Student: What is the target?

Tutor: It is an HPF/RaiA family ribosome-associated protein from a Saprospiraceae bacterium. The site combines a strand near its N-terminus with a neighbouring helix.

Student: The target sequence is: MMTVSIQSVHFDADQKLLNYIESKVQSLSRLLKGHKIHARIVLRLEKVSRIQDKIVEIIVDLPKKTCIAKSINKSFDKALAEALGSLKMQARKHMDKLQNE

The starting binder is a nanobody, numbered sequentially along its chain: QVQLVESGGGLVQAGGSLRLSCAASRRTLSSYVVAWFRQAPGKEREFVAKISKSGILVTYGDSVKGRFTISRDKGKNTVYLQMDSLKPEDTAVYYCAAVTGGFSVSRPSAFDYWGQGTQVTVSS

The two are predicted to dock like this:
């Protein structure tokens, strides 16, 4: 079973964002089925003004490796999608490597 | 109506561990967001941790991050709070609370059902 801890740095994530995160992490859960995995998602706002100011960082501890992905975008939805895509690629590659040992 | 019952409190030395349990007397907790709060003498209730209905999302109070872990059992009948690396500052009455609403709010007023509390005492 996978759990995801959410941290919103210096702001409160609203219910729509939390629902979106919960729905999107299902694809990570399917990829890592059969393993007890804890993921951490950190949501930040960039303090130095830019158009792309929503930051998502995802950290997953796998056997023998910590996978980290970070993205910045105009919205948390887009930043999450990008970071999650990158994280899943890293995790797939690592899990495939472990199977070939 | 839901009656919540906490268990697992007690006396432990600093650096030790305890696991608290929360269960409902007449139904499962599967349709509830469940949270732990704590209250030290003379202080207001402090948010400790919460877990979504599905068990997928969790959040923690700043003072307990990295030391405490909230979880559900497979049947979603029980919610646990694993407390590791305990400090004297963790001494408090710990309360389980539940609500059918959303996961976004960590204030005590957002929760409809409360247990009676279980005492945790951490000696130095």
């Amino acid at each position: 079973m996978m759990t995801v801890s959410i941290q919103s740095v210096h702001f409160d994530a609203d219910q729509k964002l939390l629902n979106y995160i919960e729905s999107k992490v299902q694809s990570l859960s399917r990829l890592l089925k059969g393993h007890k995995i804890h993921a951490r998602i950190v949501l930040r706002l960039e303090k130095v003004s830019r158009i792309q100011d929503k930051i998502v960082e995802i950290i997953v501890d796998l056997p023998k490796k910590t996978c980290i992905a970070k993205s910045i975008n105009k919205s948390f939805d887009k930043a999450l999608a990008e970071a999650l895509g990158s994280l899943k690629m890293q995790a797939r590659k690592h899990m495939d490597k472990l199977q070939n040992e | 109506q839901v009656q919540l019952v906490e268990s697992g409190g007690g006396l432990v030395q600093a650096g030790g561990s305890l696991r608290l349990s929360c269960a409902a007397s007449r139904r499962t907790l599967s349709s509830y967001v469940v949270a732990w709060f704590r209250q030290a003498p003379g202080k207001e209730r402090e948010f400790v941790a919460k877990i979504s209905k599905s068990g997928i999302l969790v959040t923690y109070g700043d003072s307990v991050k990295g030391r405490f872990t909230i979880s559900r059992d497979k049947g979603k009948n029980t919610v646990y709070l694993q407390m590791d690396s305990l400090k004297p500052e963790d001494t408090a009455v710990y309360y389980c609370a539940a609500v059918t609403g959303g996961f976004s709010v960590s204030r005590p007023s957002a929760f409809d059902y409360w247990g009676q509390g279980t005492q945790v005492t951490v000696s130095s």

How do they meet?

Tutor: The binder's CDR2 pairs backbone to backbone with target V4 and I6 and reaches L18 and E22 on the helix, while CDR3 meets target Q15. All structures and outcomes here come from computation, with nothing measured. Each variant is compared with the best design so far, the template.

Student: Binder F103, in CDR3, hydrogen-bonds to target Q15 through its backbone. Is F to L at position 103 predicted to weaken the interaction?

Tutor: Yes, greatly, and no reliable complex emerges. Leucine keeps the same backbone, so the aromatic ring probably matters, perhaps by supporting the loop.

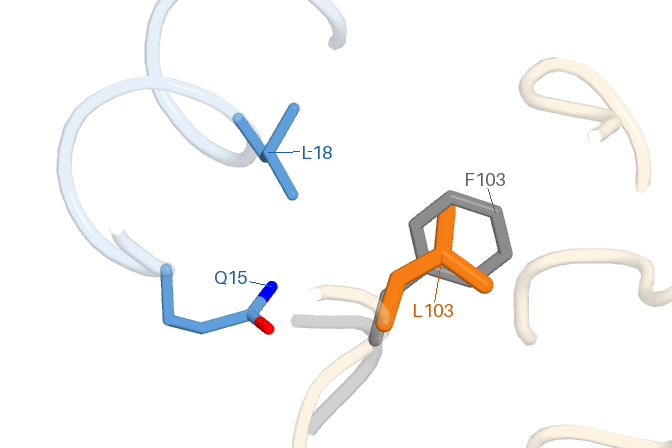
F to L at position 103 near target Q15 and L18, with the old side chain gray, the new one orange and target residues blue. These views use one predicted model apiece and draw its polar contacts as dashes; only those that persist from model to model count as bonds in the text.

Student: Binder V58, in CDR2, makes backbone hydrogen bonds with target V4 and I6 and rests against S5. Does V to W at position 58 reduce predicted binding?

Tutor: Yes, sharply, leaving no trustworthy pose. Tryptophan may be too bulky to let the backbones pair.

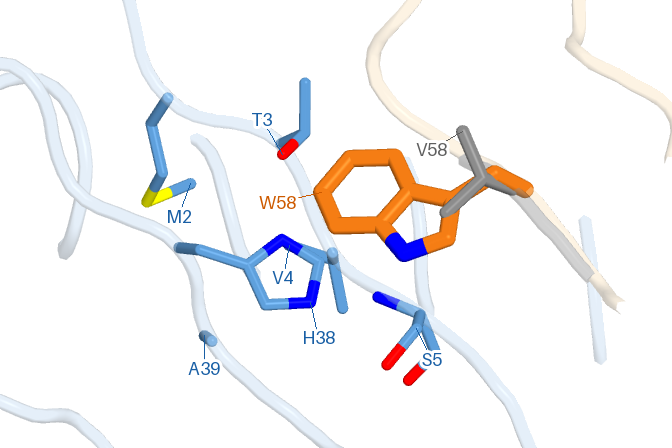
V to W at position 58, overlaid on the template's pose, with target M2, T3, V4, S5, H38 and A39.

Student: Binder G102, in CDR3, only grazes target Q15. Is G to L at position 102 predicted to improve on the template?

Tutor: Yes, it is an improvement and joins the template. Leucine lies against Q15, probably covering surface that glycine leaves exposed.

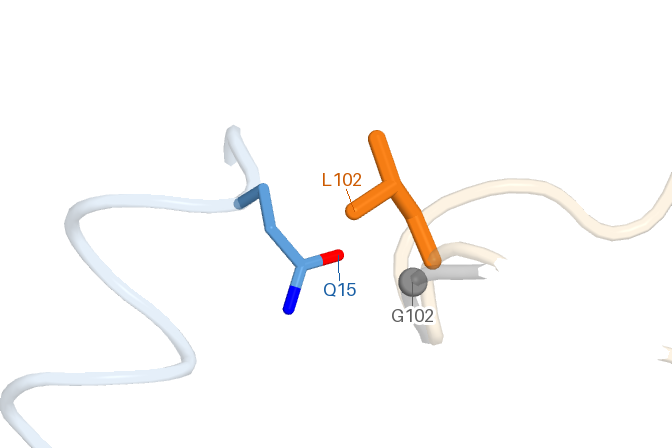
G to L at position 102 beside target Q15.

Student: In CDR2, S52 and S54 hydrogen-bond to target E22, and G55 skims target M1, M2 and T3. What is the expected impact of S to E at position 52, S to F at 54 and G to S at 55 together?

Tutor: Strongly negative, most likely, with no dependable placement. Glutamate could repel E22, and phenylalanine has no hydroxyl to offer it, but the substitutions cannot be judged separately.

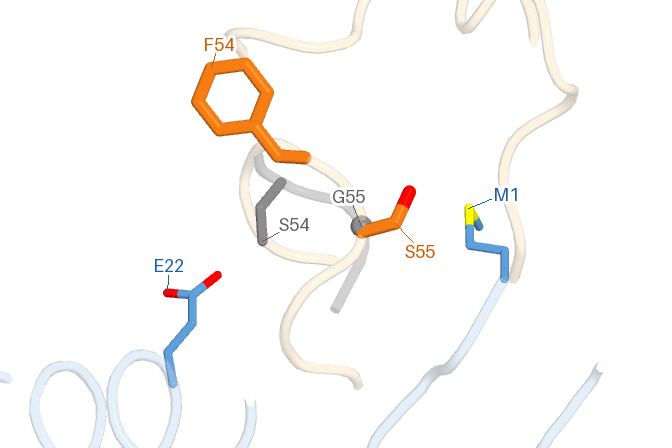
S to F at position 54 and G to S at 55, overlaid on the template's pose, with target M1 and E22.

Student: Binder I56, in CDR2, has a backbone hydrogen bond to target V4 and leans on E22. How would you categorise I to M at position 56?

Tutor: Heavily affinity-reducing in the prediction, which finds no convincing complex. Flexible methionine may fit between strand and helix less well than branched isoleucine.

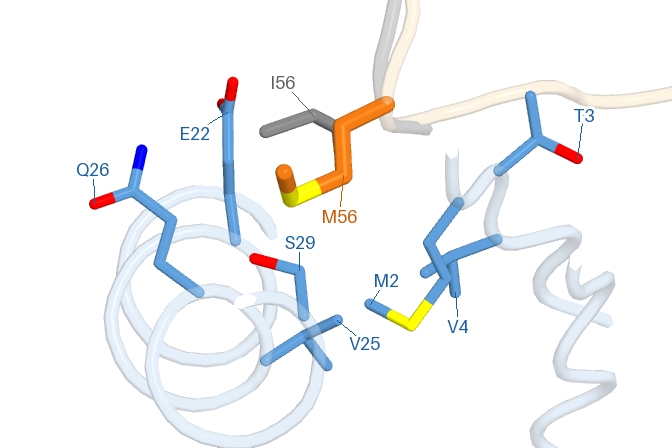
I to M at position 56 among target M2, T3, V4, E22, V25, Q26 and S29.

Student: Binder G55 just brushes target M1, M2 and T3. Is G to K at position 55 expected to weaken the interaction?

Tutor: Yes, severely, and the pose becomes uncertain. Such light contacts explain little, but the CDR2 turn may need a backbone shape that glycine adopts most easily.

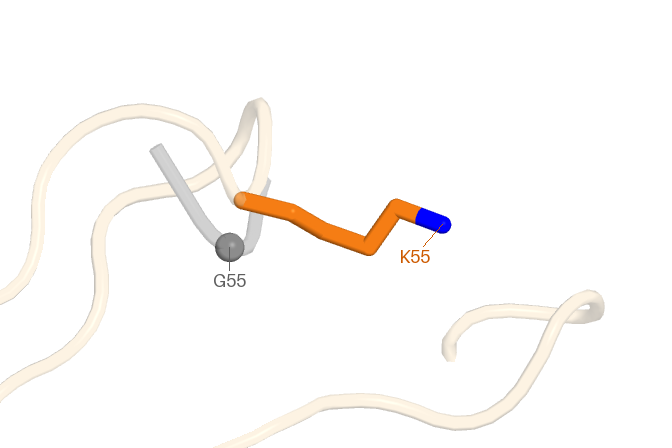
G to K at position 55, with no target residue close enough to draw.

Student: Back to V58, paired with target V4 and I6 and touching S5. Does V to I at position 58 reduce modelled binding?

Tutor: Yes, drastically, with no credible pose. That is surprising for one added carbon, and the contacts do not explain it.

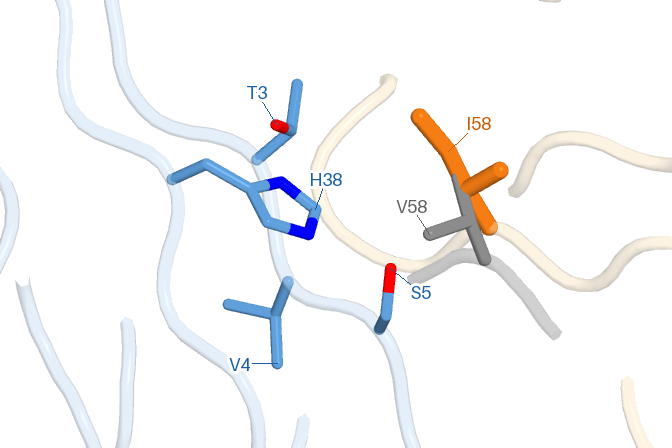
V to I at position 58 with target T3, V4, S5 and H38.

Student: In CDR3, L102 lies against target Q15, while V105 and D112 have no lasting contact. Are L to G at position 102, V to K at 105 and D to S at 112 together a predicted improvement?

Tutor: Yes, and all three enter the template. Yet G102 hardly reaches Q15, K105 and S112 make no consistent contact, and binder T59 loses its packing with target I6. Loop shape or charge might be responsible, but the contacts leave the gain unexplained.

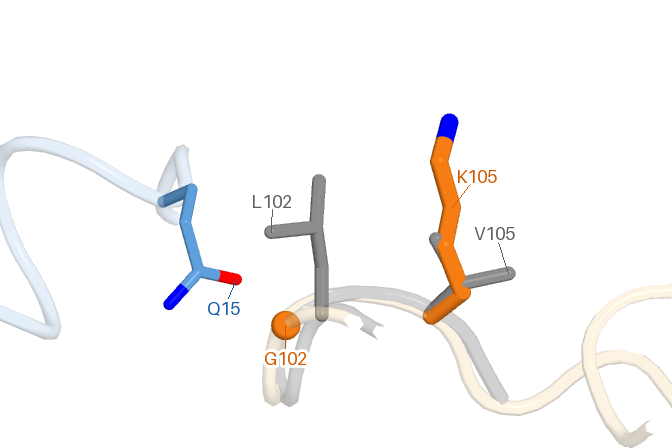
L to G at position 102 and V to K at 105, with target Q15.

Student: I56 still has its backbone bond to target V4. What is the predicted impact of I to N at position 56?

Tutor: Very negative, most likely, as the binder finds no settled position. With methionine failing too, the spot seems to want both nonpolar character and a particular shape.

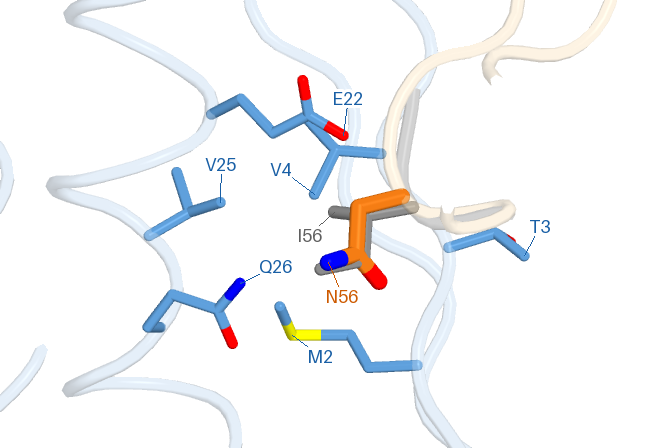
I to N at position 56, overlaid on the template's pose, with target M2, T3, V4, E22, V25 and Q26.

Student: V58 still pairs with target V4 and I6 and touches S5. How would you categorise V to L at position 58?

Tutor: Affinity-enhancing by prediction, so the template takes it. Leucine keeps those contacts and adds target T3, although binder S52 loses its bond to E22 and binder L57 its packing with V4. Branching farther from the backbone may let leucine extend along the strand in a way isoleucine and tryptophan cannot.

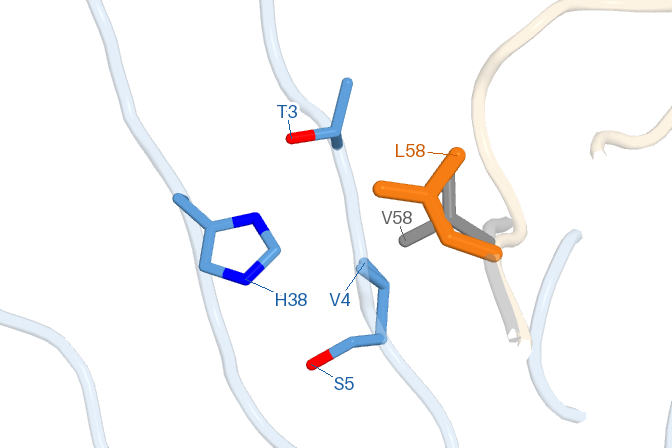
V to L at position 58 with target T3, V4, S5 and H38.

Student: Binder T59, in CDR2, now only grazes target I6. Is T to I at position 59 predicted to weaken the interaction?

Tutor: No, it tightens, and I59 is carried forward. It lightly touches target I6 and L18, while binder I56 loses its packing with E22. Replacing a hydroxyl with hydrocarbon plausibly suits those nonpolar neighbours, though the contacts are faint.

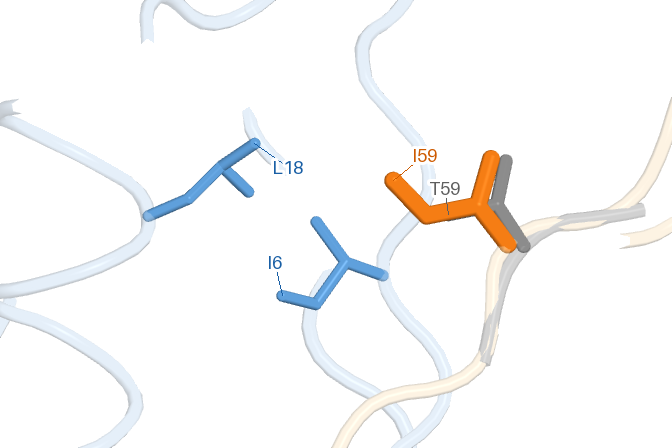
T to I at position 59 with target I6 and L18.

Student: G55 now skims only target T3. Does G to L at position 55 reduce expected binding?

Tutor: Yes, by a lot, and no reliable pose remains. Both charged and nonpolar replacements fail, which suggests the turn needs glycine itself.

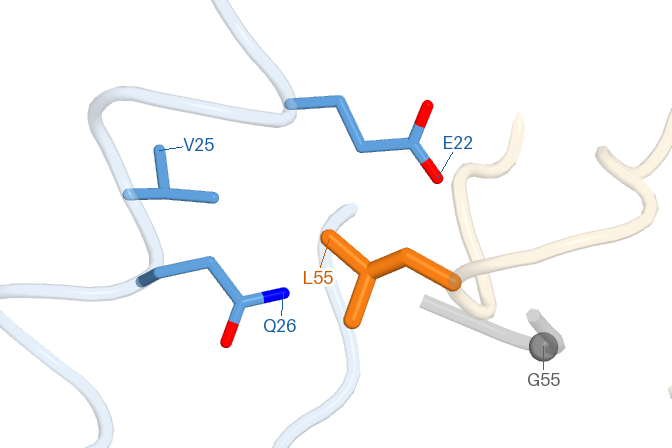
G to L at position 55 with target E22, V25 and Q26.

Student: G102 makes only glancing contact with target Q15. Is G to T at position 102 predicted to beat the template?

Tutor: No, they are roughly equal, so glycine stays. Threonine does settle against Q15, so contact there apparently does not guarantee a gain.

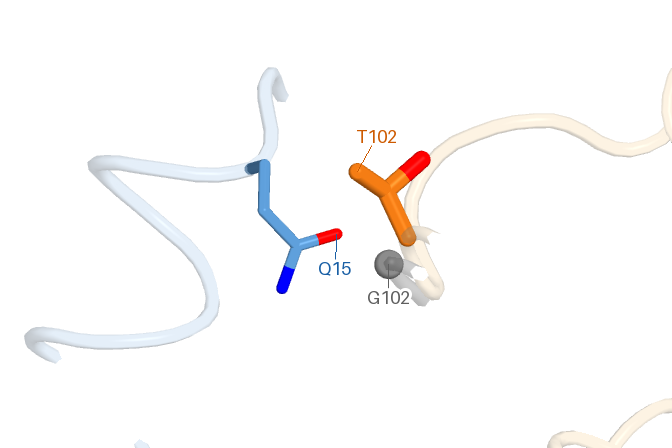
G to T at position 102 beside target Q15.

Student: Binder S52 is now only just in touch with target E22. What is the modelled impact of S to D at position 52?

Tutor: Strongly negative, most likely, with no believable complex. A carboxylate beside E22 probably repels it, consistent with the earlier variant carrying glutamate here.

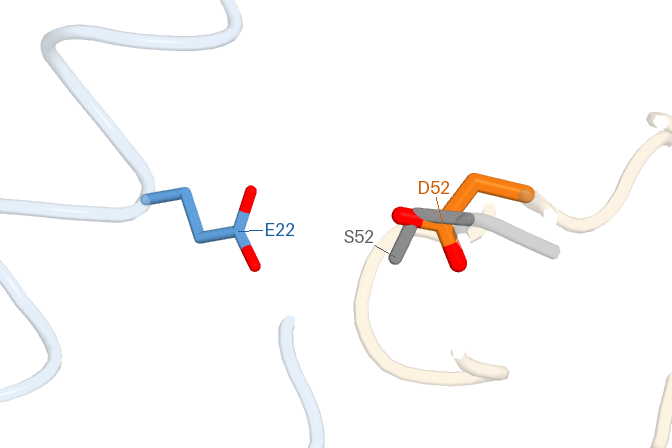
S to D at position 52 beside target E22.

Student: S54 hydrogen-bonds to target E22, and I56 to the V4 backbone. S104, in CDR3, touches target D14 and Q15, with a backbone bond to Q15. How would you categorise S to N at position 54, I to V at 56 and S to N at 104 together?

Tutor: Affinity-reducing, according to the prediction. All those contacts survive, so they do not explain the drop. Valine may fill less space than isoleucine, but either asparagine could also be responsible.

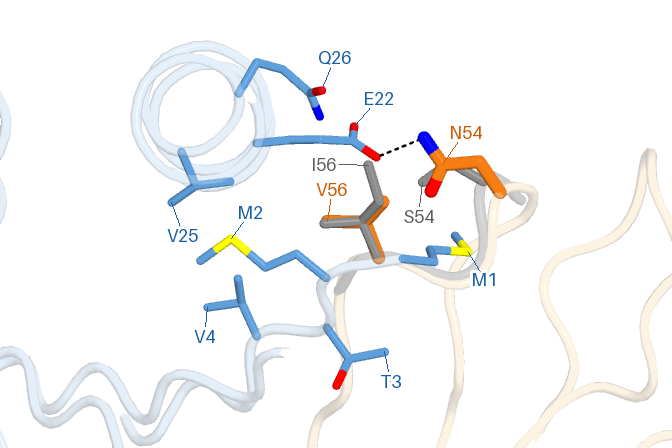
I to V at position 56 and S to N at 54, with target M1, M2, T3, V4, E22, V25 and Q26.

Student: F103 retains its backbone bond to target Q15. Is F to S at position 103 predicted to weaken the interaction?

Tutor: Yes, greatly. Yet the backbone bond persists, and binder L57 regains contact with target V4. As with leucine, the likely cost is losing the ring, which sits near target L18.

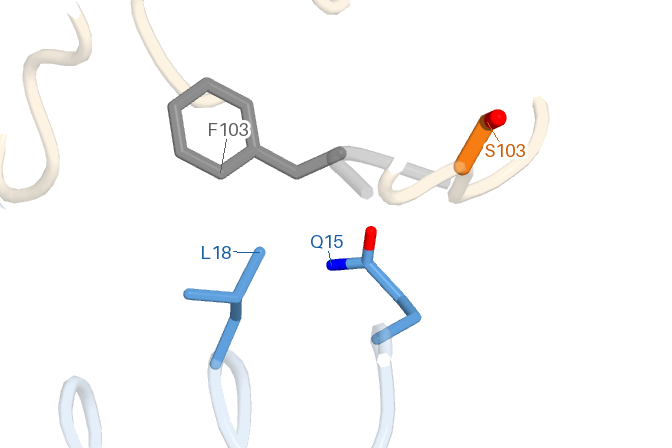
F to S at position 103 with target Q15 and L18.

Student: Binder L57 nestles against target I6, L18 and E22, I59 brushes I6 and L18, and F103 bonds to Q15. Do L to E at position 57, I to Q at 59 and F to L at 103 reduce predicted binding?

Tutor: Yes, sharply, and the pose is unreliable. Glutamate would put charge against nonpolar residues and near E22. However, L103 already failed alone in the starting design, so this says little about the other substitutions.

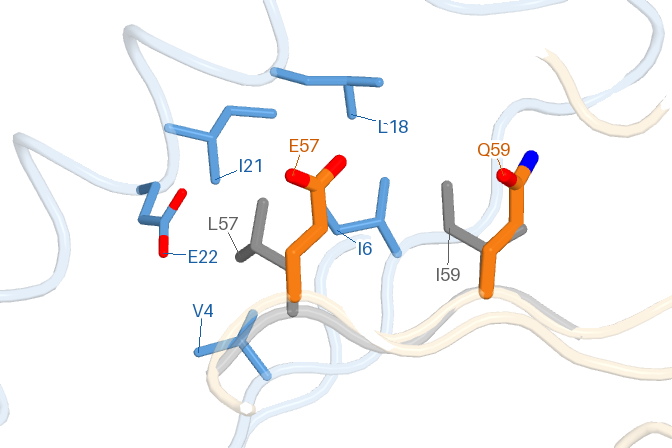
L to E at position 57 and I to Q at 59, overlaid on the template's pose, with target V4, I6, L18, I21 and E22.

Student: I59 lightly meets target I6 and L18, F103 bonds to Q15, and S104 contacts D14 and Q15. Are I to Y at position 59, F to Y at 103 and S to D at 104 a predicted improvement?

Tutor: No, a large step backward, without a dependable pose. Aspartate might repel D14, or the tyrosines might crowd the helix; no single cause is isolated.

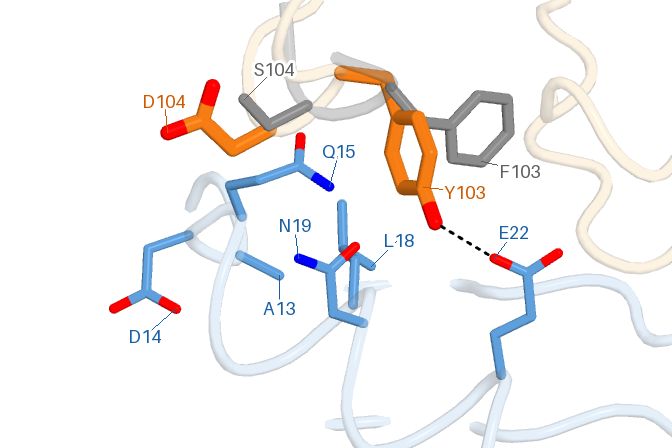
S to D at position 104 and F to Y at 103, with target A13, D14, Q15, L18, N19 and E22.

Student: In CDR3, G102 grazes target Q15, while V99 and K105 have no stable contact. What is the expected impact of V to T at position 99, G to L at 102 and K to V at 105?

Tutor: Positive, most likely, and all three are kept. L102 rests against Q15 and binder S104 gains a hydrogen bond to it, while T99 and V105 make no regular contact. Leucine helped alone earlier and may contribute again, but the credit cannot be divided.

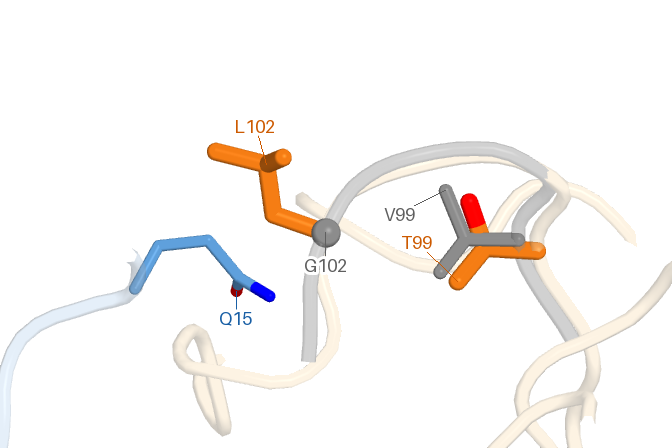
G to L at position 102 and V to T at 99, with target Q15.

Student: Which design is best overall?

Tutor: That variant, predicted to bind far better than the start, with a confidently modelled interface. It differs from the start by L58, I59, T99, L102 and S112.

Its sequence is: QVQLVESGGGLVQAGGSLRLSCAASRRTLSSYVVAWFRQAPGKEREFVAKISKSGILLIYGDSVKGRFTISRDKGKNTVYLQMDSLKPEDTAVYYCAATTGLFSVSRPSAFSYWGQGTQVTVSS

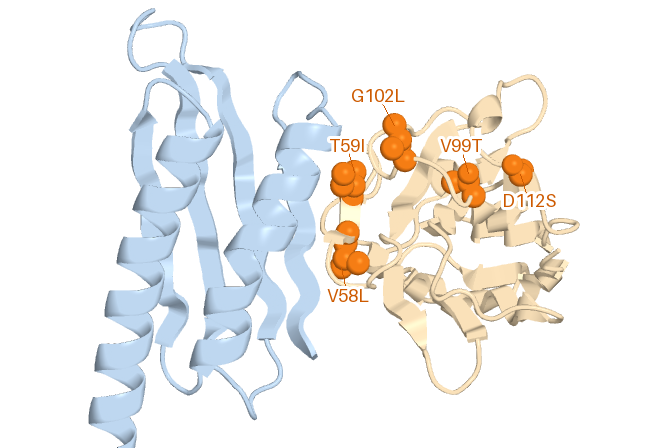
The final complex, with the target pale blue, the binder pale orange and side chains that differ from the start as orange spheres.

Student: So what does this target want from a binder?

Tutor: The predictions favor a CDR2 whose backbone pairs with target V4 and I6 through positions 56 and 58, with nonpolar side chains of specific shapes. That means isoleucine at 56, leucine at 58 over target T3, V4 and S5, and isoleucine at 59 against L18. Binder L57 bridges strand and helix, though it is never tested alone, and framework Y60 and K65 add contacts with target S5 and Q7.

Along the helix, they favor small, neutral serines at 52 and 54 near target E22, with S54 supplying the hydrogen bond. Around target Q15, they favor leucine at 102 for packing, serine at 104 for hydrogen bonding, and phenylalanine at 103, which also meets L18.

They disfavor an acidic residue at 52, replacing G55, losing the ring at 103, methionine or asparagine at 56, and tryptophan or isoleucine at 58. Even a swap between similar side chains can undo the modelled interface.